# Designing a minibinder against type 1 pilin

The target was the major type 1 subunit fimbrin (pilin) from Pseudomonadota, the main building block of hair-like bacterial pili. The site consisted mostly of loops, with a little adjoining strand, and the binder was a 79-residue miniprotein.

Target sequence: MKKLLLSTLVVSSLGLASQFAAAADGTITFNGQVTSNTCTINGGTPDFTVTLPTVAAGTLSASGNTAGRTSFNIALTSCTGSSAHTYFEAGPTTDSAGRLMLTTGSTASNVQIQLLNGSDQTLVKAGFADASQNSLSASISGGSATLTYYAEYYATGAAGAGSANSSVMYTIAYN

Starting binder: GRIRAYPLDDYGSSNGYYELIFRDRDGDDRAFHLIYVRDREEFRLFEYRRGLYRLREELYSEREAERVIREVREIARRA

The predicted pose of the binder on its target:
């Protein structure tokens, strides 16, 4: 018993070193942010219409043809934060290519609406996850920013004449 | 109506889950679109009427999605 107690004390000291080595297996890090960022959108009237020009079906005669590129803005005022972009929400018109299909009541065929960034004319993929849309940010300066885009007709084949209307919901996202 | 599913990949964070297109007794084209938004893990029910879409419901389960499918089929039957 007394010799076993001395051996037990030595083993206990070594056991304490072993227990020290088993303090943790790994670390999980959680990063997050809660923000109060807001802007006033278009002076309080966030629903708006973009009118595209009338184009001839012959300008849209093959898949990939585009026509009628038209700029539009979203004006942001009374902003908090440092930058903002548009998140173009998934809805009944968004498709897997990131273009807008025409509304159910539209009569044109083989025509979609394509969105582009105003700053560099790169494609915006509407309806994709926010991080995957390529909707570029604008800096907020003096509490204001302007988000600029283009909309254009896009042919998915030889276009058939008719009305070519679409819509998309959007949310202003802050960076 | 028919059920449509788009590929669930990085190019489309949403897919068509159910679509019902019909003409009501006034002769207007109408539709209900139920989509699944993968990155939000939610279903969204849209109604199309007279040129406009309206978000009707946000749902978080297939059970709820199946409930609204039955409801919109009944609306279309009565229209």

The starting binder laid its β-sheet across target A90–T93, T103–G105 and M169, and also reached target Y87, E89, F128 and A129. All structures and effects described here were computed predictions of the interface, not measurements.

## The sheet and the loop beside target F128

Trial 1 was G12A+N15K+F46W, and the predicted verdict was beneficial. On binder strand 5, F46 had rested against target G91, P92 and M169, and the larger W46 kept the latter two. Binder loop position 12 still grazed target F128, while position 15 on strand 3 made no lasting contact.

Elsewhere, binder S13 gained a hydrogen bond to the target F128 backbone, D39 gained one to target Y87, and I35 traded target A90 for P92. Tryptophan plausibly suited the nonpolar proline and methionine, but no single change could be credited. All three were carried forward.

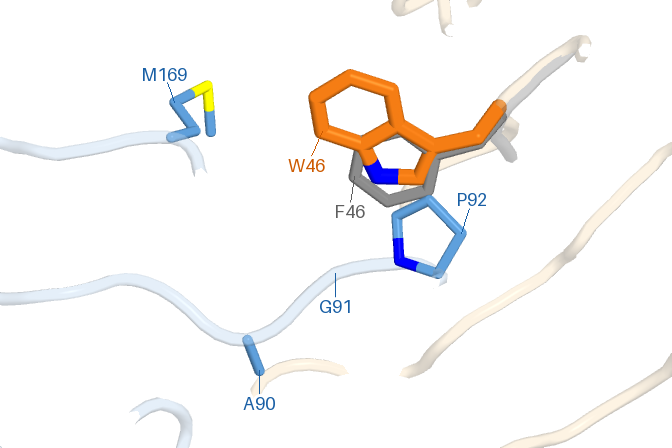
F46W near target A90, G91, P92 and M169, with the old side chain gray, the new one orange and target residues blue. Here and below, any dashes link polar atoms that lie close in one sampled model; some don't hold up in repeat predictions, and the text doesn't count them.

In trial 2, the Y11L variant's predicted affinity decreased sharply. Neither residue at this binder strand 2 position held a stable contact in this comparison. Binder A31 picked up target T104, and R40 lost a hydrogen bond to target T171. These contacts did little to explain so large a drop, and Y11 stayed.

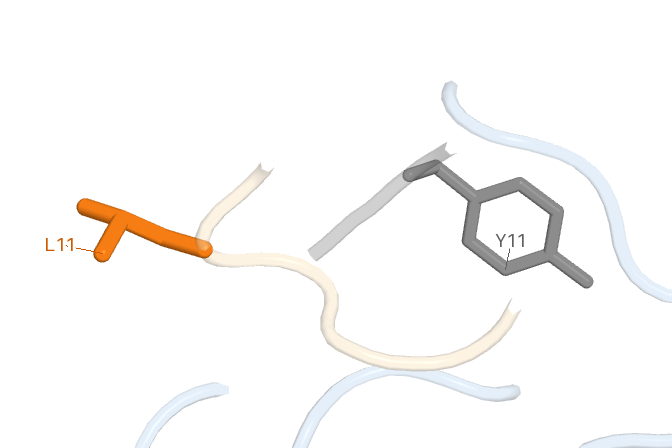
Y11L, with the old binder laid onto the new pose and no target residue close enough to draw.

The Y48E variant of trial 3 was predicted to bind much less avidly than the best design so far. On binder strand 5, Y48 had covered target T104 and G105 and hydrogen-bonded to the G105 backbone. E48 instead contacted and hydrogen-bonded to T104. Binder I21 also reached T104, but Y53 lost both its hydrogen bonds there. Glutamate apparently displaced a neighbor's bonds while giving up a broad aromatic surface, and it was dropped.

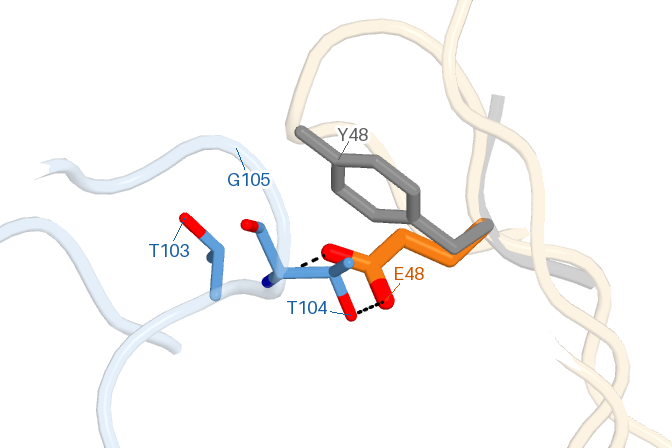
Y48E beside target T103, T104 and G105.

In trial 4, S13G made the binder superior to the best design so far in predicted binding. Binder loop residue S13 had hydrogen-bonded to the backbone of target G127, F128 and A129 and leaned on the latter two, whereas G13 only brushed G127. Lost contacts could not explain a gain, though glycine may have let the loop settle with less strain. S13G was kept.

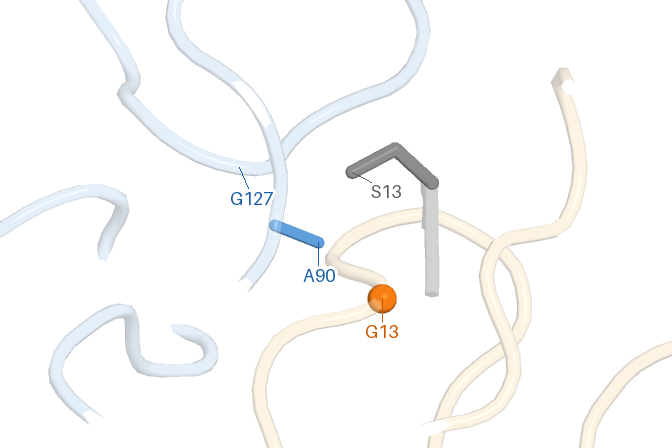
S13G near target A90 and G127, with the old binder laid onto the new pose.

## Around target E89, S96 and T104

The predicted effect of I21L+R40P+E58D, in trial 5, was to weaken binding greatly. The variant had no reliable docking position and was discarded. Binder loop residue R40 had lain against target Y87 and formed a salt bridge with E89, while I21 on strand 3 only skimmed target T104 and E58 on strand 6 had no regular partner. Proline, which removes the charge and constrains the backbone, was the likeliest cause, though it was not isolated.

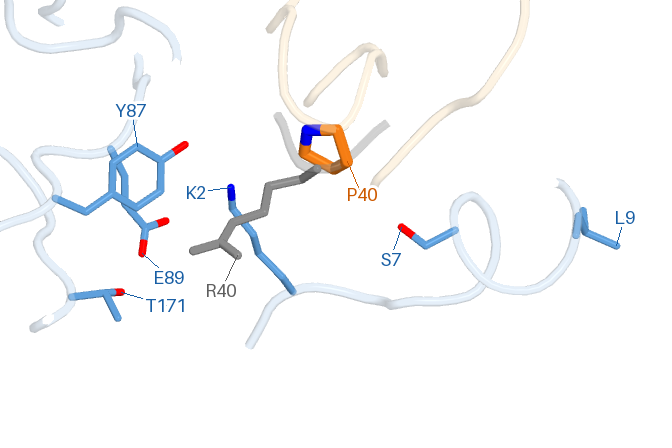
R40P with target Y87, E89 and T171 among the residues drawn.

Trial 6 tested D9Y, and the computed verdict was detrimental. On binder strand 2, D9 had lightly touched target S96, while Y9 found no consistent partner. The added ring bought no packing, although that small difference hardly explained the decline. D9 was retained.

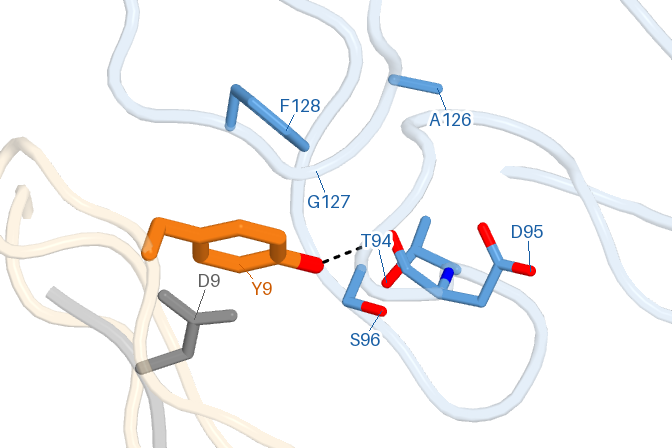
D9Y near target T94–S96 and A126–F128, with the old binder laid onto the new pose.

In trial 7, the A12M+E42G+Y53D variant's predicted affinity fell steeply. It could not be placed with confidence and was set aside. On binder strand 6, Y53 had packed against target P92, T93 and T103 and hydrogen-bonded to both the backbone and side chain of T104. Binder A12 had rested on target F128, and E42 on strand 5 had no stable contact. Short, charged aspartate seemed a poor replacement for the ring, but the other changes could have contributed.

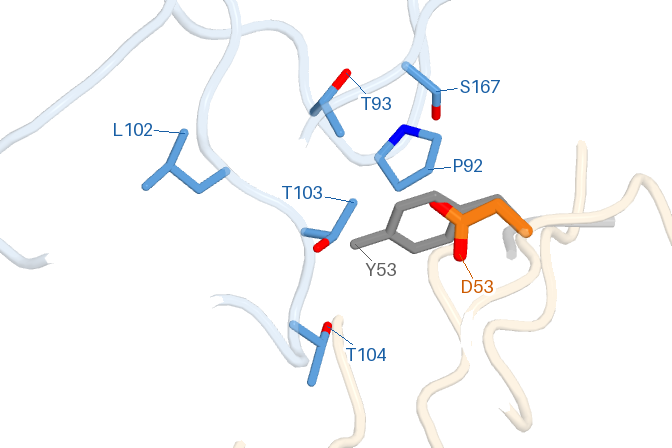
Y53D near target P92, T93 and L102–T104, with the variant laid onto the earlier design's pose.

The Y11F+L55R variant of trial 8 was expected to bind less avidly than the best design so far. Binder Y11, which by now sat against target F128, gave way to a phenylalanine lying on target T94, D95 and S96. On binder strand 6, R55 reached target M169, which L55 had not steadily contacted. A ring without its hydroxyl may have suited that polar loop poorly, as may a charge beside methionine. The two effects were not separable, and neither change was kept.

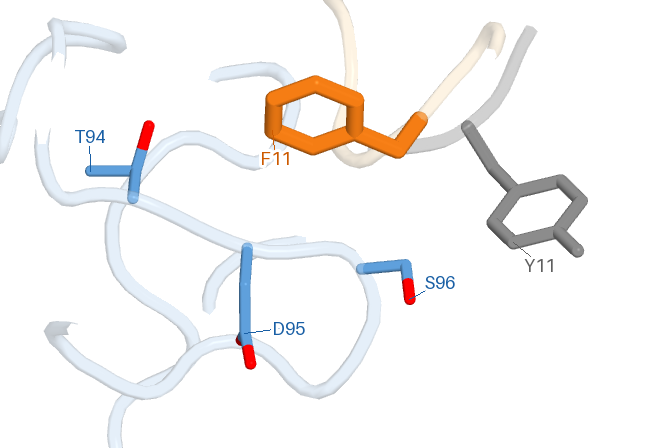
Y11F beside target T94, D95 and S96, with the old binder laid onto the new pose.

In trial 9, Y53E made the binder far inferior to the best design so far in modelled binding. This change alone left no dependable binding pose. Tyrosine had offered both a flat face for target P92, T93 and T103 and hydrogen bonds to T104. Glutamate can accept hydrogen bonds, but presumably could not replace that packing. Y53 stayed.

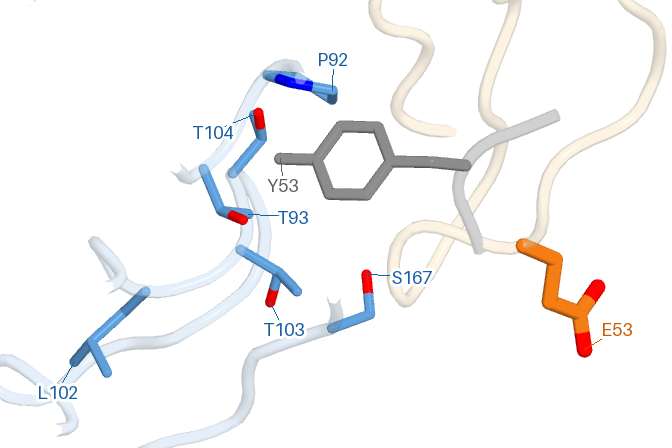
Y53E near target P92, T93 and L102–T104, with the variant laid onto the earlier design's pose.

Trial 10 combined A12P+Y53E+R67E, which was predicted to weaken binding severely. Again no credible pose emerged. Binder A12 had contacted target F128, while R67 on helix 1 had no lasting target contact. Since Y53E alone had produced this result, the trial showed only that the other two changes did not rescue it. None was adopted.

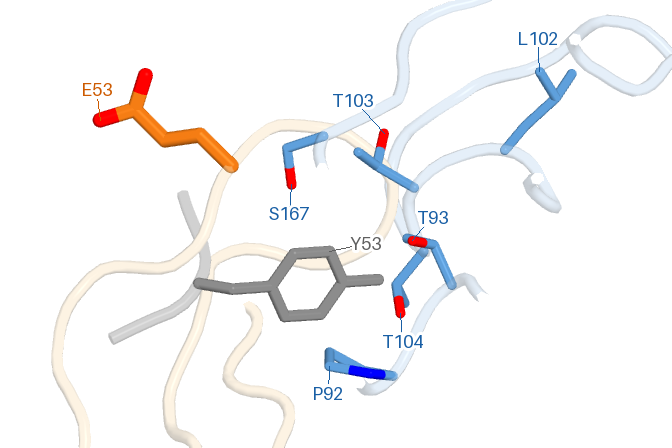
Y53E and target P92, T93, T103 and T104, with the variant overlaid on the earlier design's pose.

For S14G+W46F+Y53E, in trial 11, the modelled verdict was strongly detrimental. The docking position was again uncertain. Binder S14 on strand 3 had lacked a regular partner, and W46 had covered target P92 and M169. Losing Y53 was enough to account for the outcome, so the value of tryptophan over phenylalanine remained unresolved. The variant was discarded.

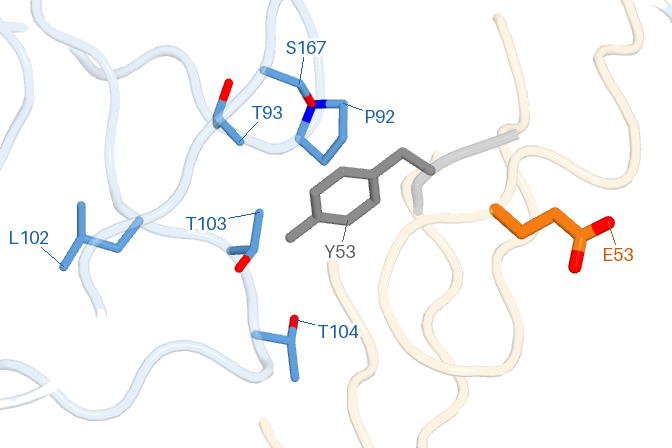
Y53E with target P92, T93, L102–T104 and S167, the variant superimposed on the earlier design's pose.

## The surfaces facing target F128, Y87 and P92

In trial 12, the A12G variant's predicted affinity was roughly maintained. Binder A12 had packed against target F128, whereas G12 only grazed F128 and A129. The methyl group apparently added little in this background, hinting that the gain in trial 1 came from its other changes. A12 remained in place.

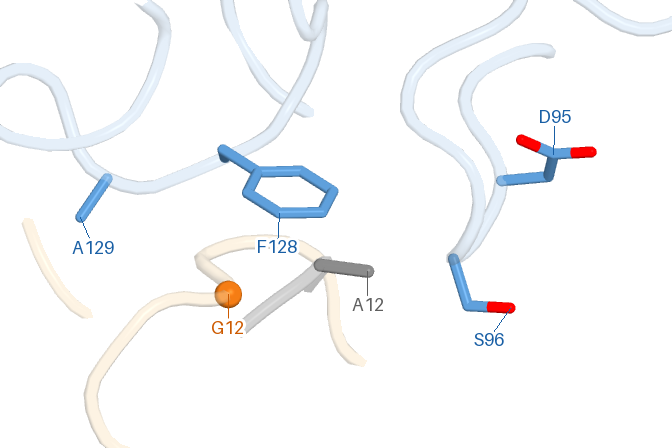
A12G near target D95, S96, F128 and A129.

The R40I+E57D variant of trial 13 was expected to bind far less avidly than the best design so far. Binder I40 kept neither arginine's contact with target Y87 nor its salt bridge with E89. Position 57 on strand 6 had no stable contact either way. The binder shifted, bringing V37 onto target A90 but costing D39 its packing on Y87 and its hydrogen bond to the target D130 backbone. Together with trial 5, this suggested a need for a long, positive side chain at 40, though neither trial isolated it. Both changes were dropped.

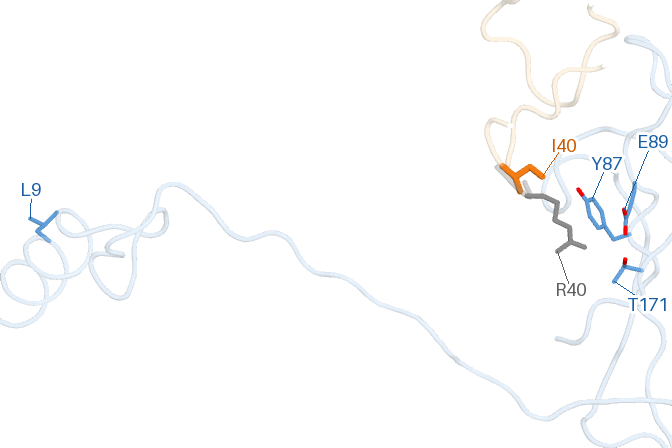
R40I near target Y87, E89 and T171.

In trial 14, I35F+R56H+E58L was predicted to make the binder inferior to the best design so far. On binder strand 4, I35 had contacted target G91, and F35 added P92, but binder Y48 lost its packing on target G105. The two strand 6 positions had no consistent target partners before or after. The larger ring may have disturbed the sheet's fit, although it was not tested alone. The variant was not kept.

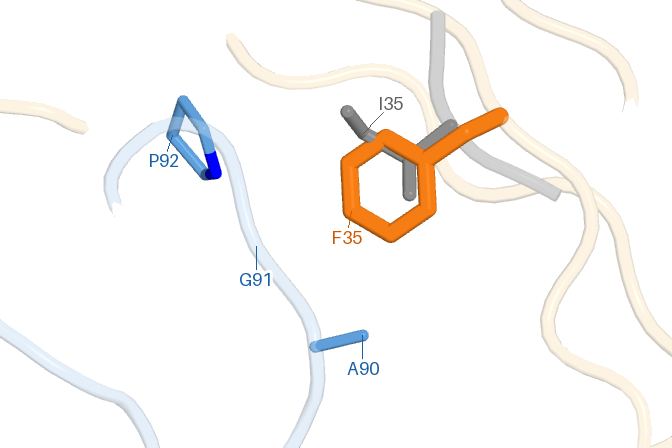
I35F beside target A90, G91 and P92.

Trial 15 introduced A12F+G13V, and its computed effect was to weaken binding markedly. Binder F12 extended alanine's contact with target F128 to D95 and S96. V13 pressed on target F128 and A129, where glycine had only brushed G127. The pose moved, suggesting that the bulkier loop gained contacts at the expense of the overall fit. Both changes were rejected.

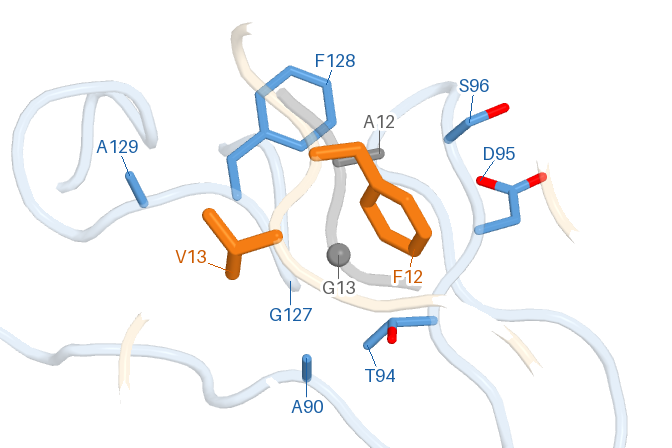
A12F+G13V near target A90, T94–S96 and G127–A129.

## Strand 6 and the margins of the site

Trial 16 tested R56E, and the predicted verdict was inconsequential. Neither side chain at this binder strand 6 position held a steady contact with the target, which probably explained why reversing the charge mattered so little. R56 was left in place.

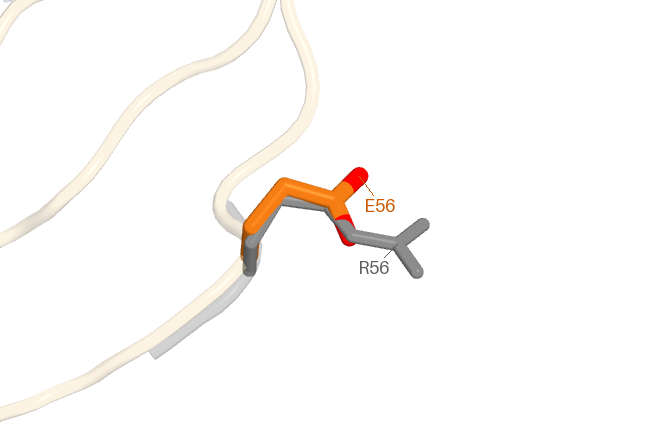
R56E, with no target residue close enough to draw.

In trial 17, the L55F variant's predicted affinity decreased greatly. Binder L55 had made no lasting contact, and F55 only skimmed target M169. The binder shifted, and its D39 lost its packing on target Y87. As with arginine in trial 8, a larger side chain reaching toward M169 may have unsettled the fit. L55 stayed.

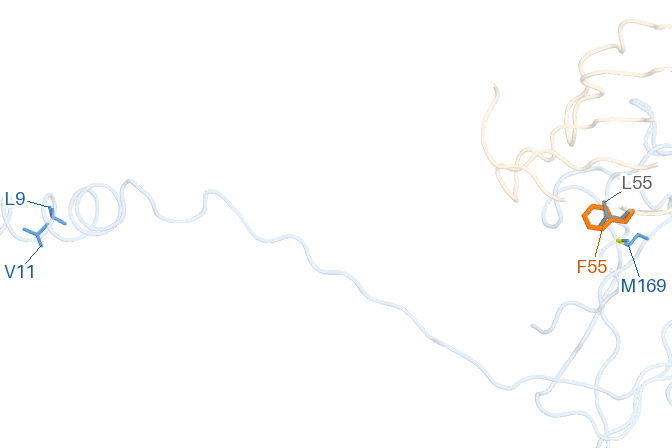
L55F near target L9, V11 and M169.

The S14A+Y60D variant of trial 18 was predicted to bind more avidly than the best design so far. On binder strand 3, S14 had lacked a steady partner, while A14 lightly touched target A90 and G127. Binder loop position 60 had no stable contact as either residue. The pose shifted, giving binder Y11 a hydrogen bond to target T94 and bringing V37 against target A90. The benefit may have come from this reseating, but neither change was isolated. Both were carried forward.

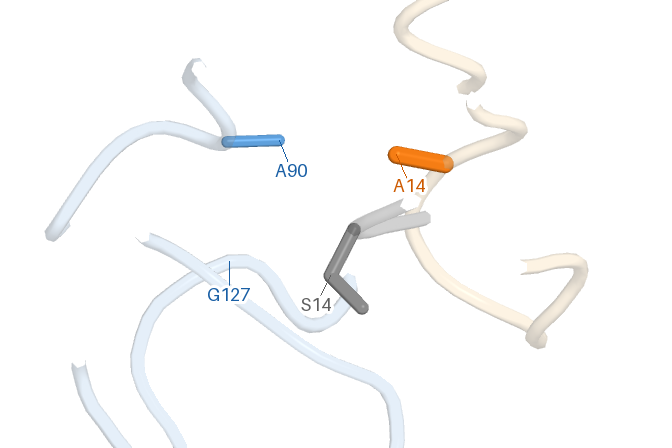
S14A near target A90 and G127, with the old binder laid onto the new pose.

## What the target wants from a binder

The best design overall carried G12A+S13G+S14A+N15K+F46W+Y60D. It was predicted to bind far better than the start, with a confidently modelled interface.

Final binder: GRIRAYPLDDYAGAKGYYELIFRDRDGDDRAFHLIYVRDREEFRLWEYRRGLYRLREELDSEREAERVIREVREIARRA

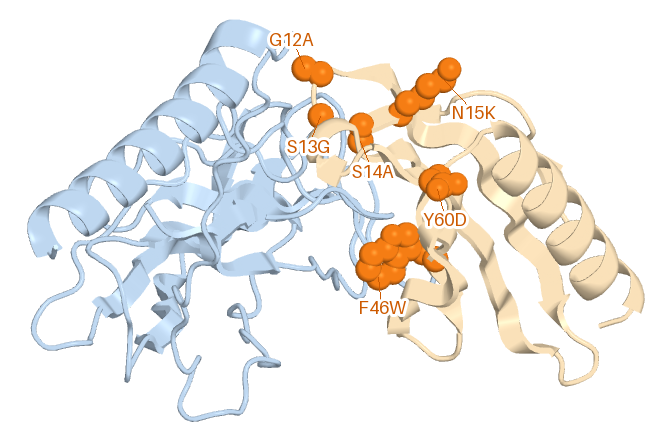
The whole final complex, with the target pale blue, the binder pale orange and side chains that differ from the start as orange spheres.

The predictions favored tyrosines at binder positions 48 and 53, which combined packing with hydrogen bonds along target T103–G105. Glutamate alone at either position was computed to be very costly. Tyrosine was also preferred at binder 11, where it finally bonded to target T94 and lay against D95, S96 and F128. Binder W46 covered target P92 and M169, while H33, I35 and V37 lined target A90–P92, although their individual contributions were not established.

At the polar end, the models favored keeping binder R40, which joined R44 in salt bridges to target E89, with binder D39 hydrogen-bonded to target Y87 and the D130 backbone. Small residues suited binder positions 12–14, particularly glycine at 13.

The predictions argued against acidic replacements for Y48 or Y53, loss of the charge at 40, and added bulk at binder 9, 12–13, 35 or 55, though several of these rested on combined changes. Extra contacts at a changed residue did not reliably help, and the fit of the whole binder appeared to matter more.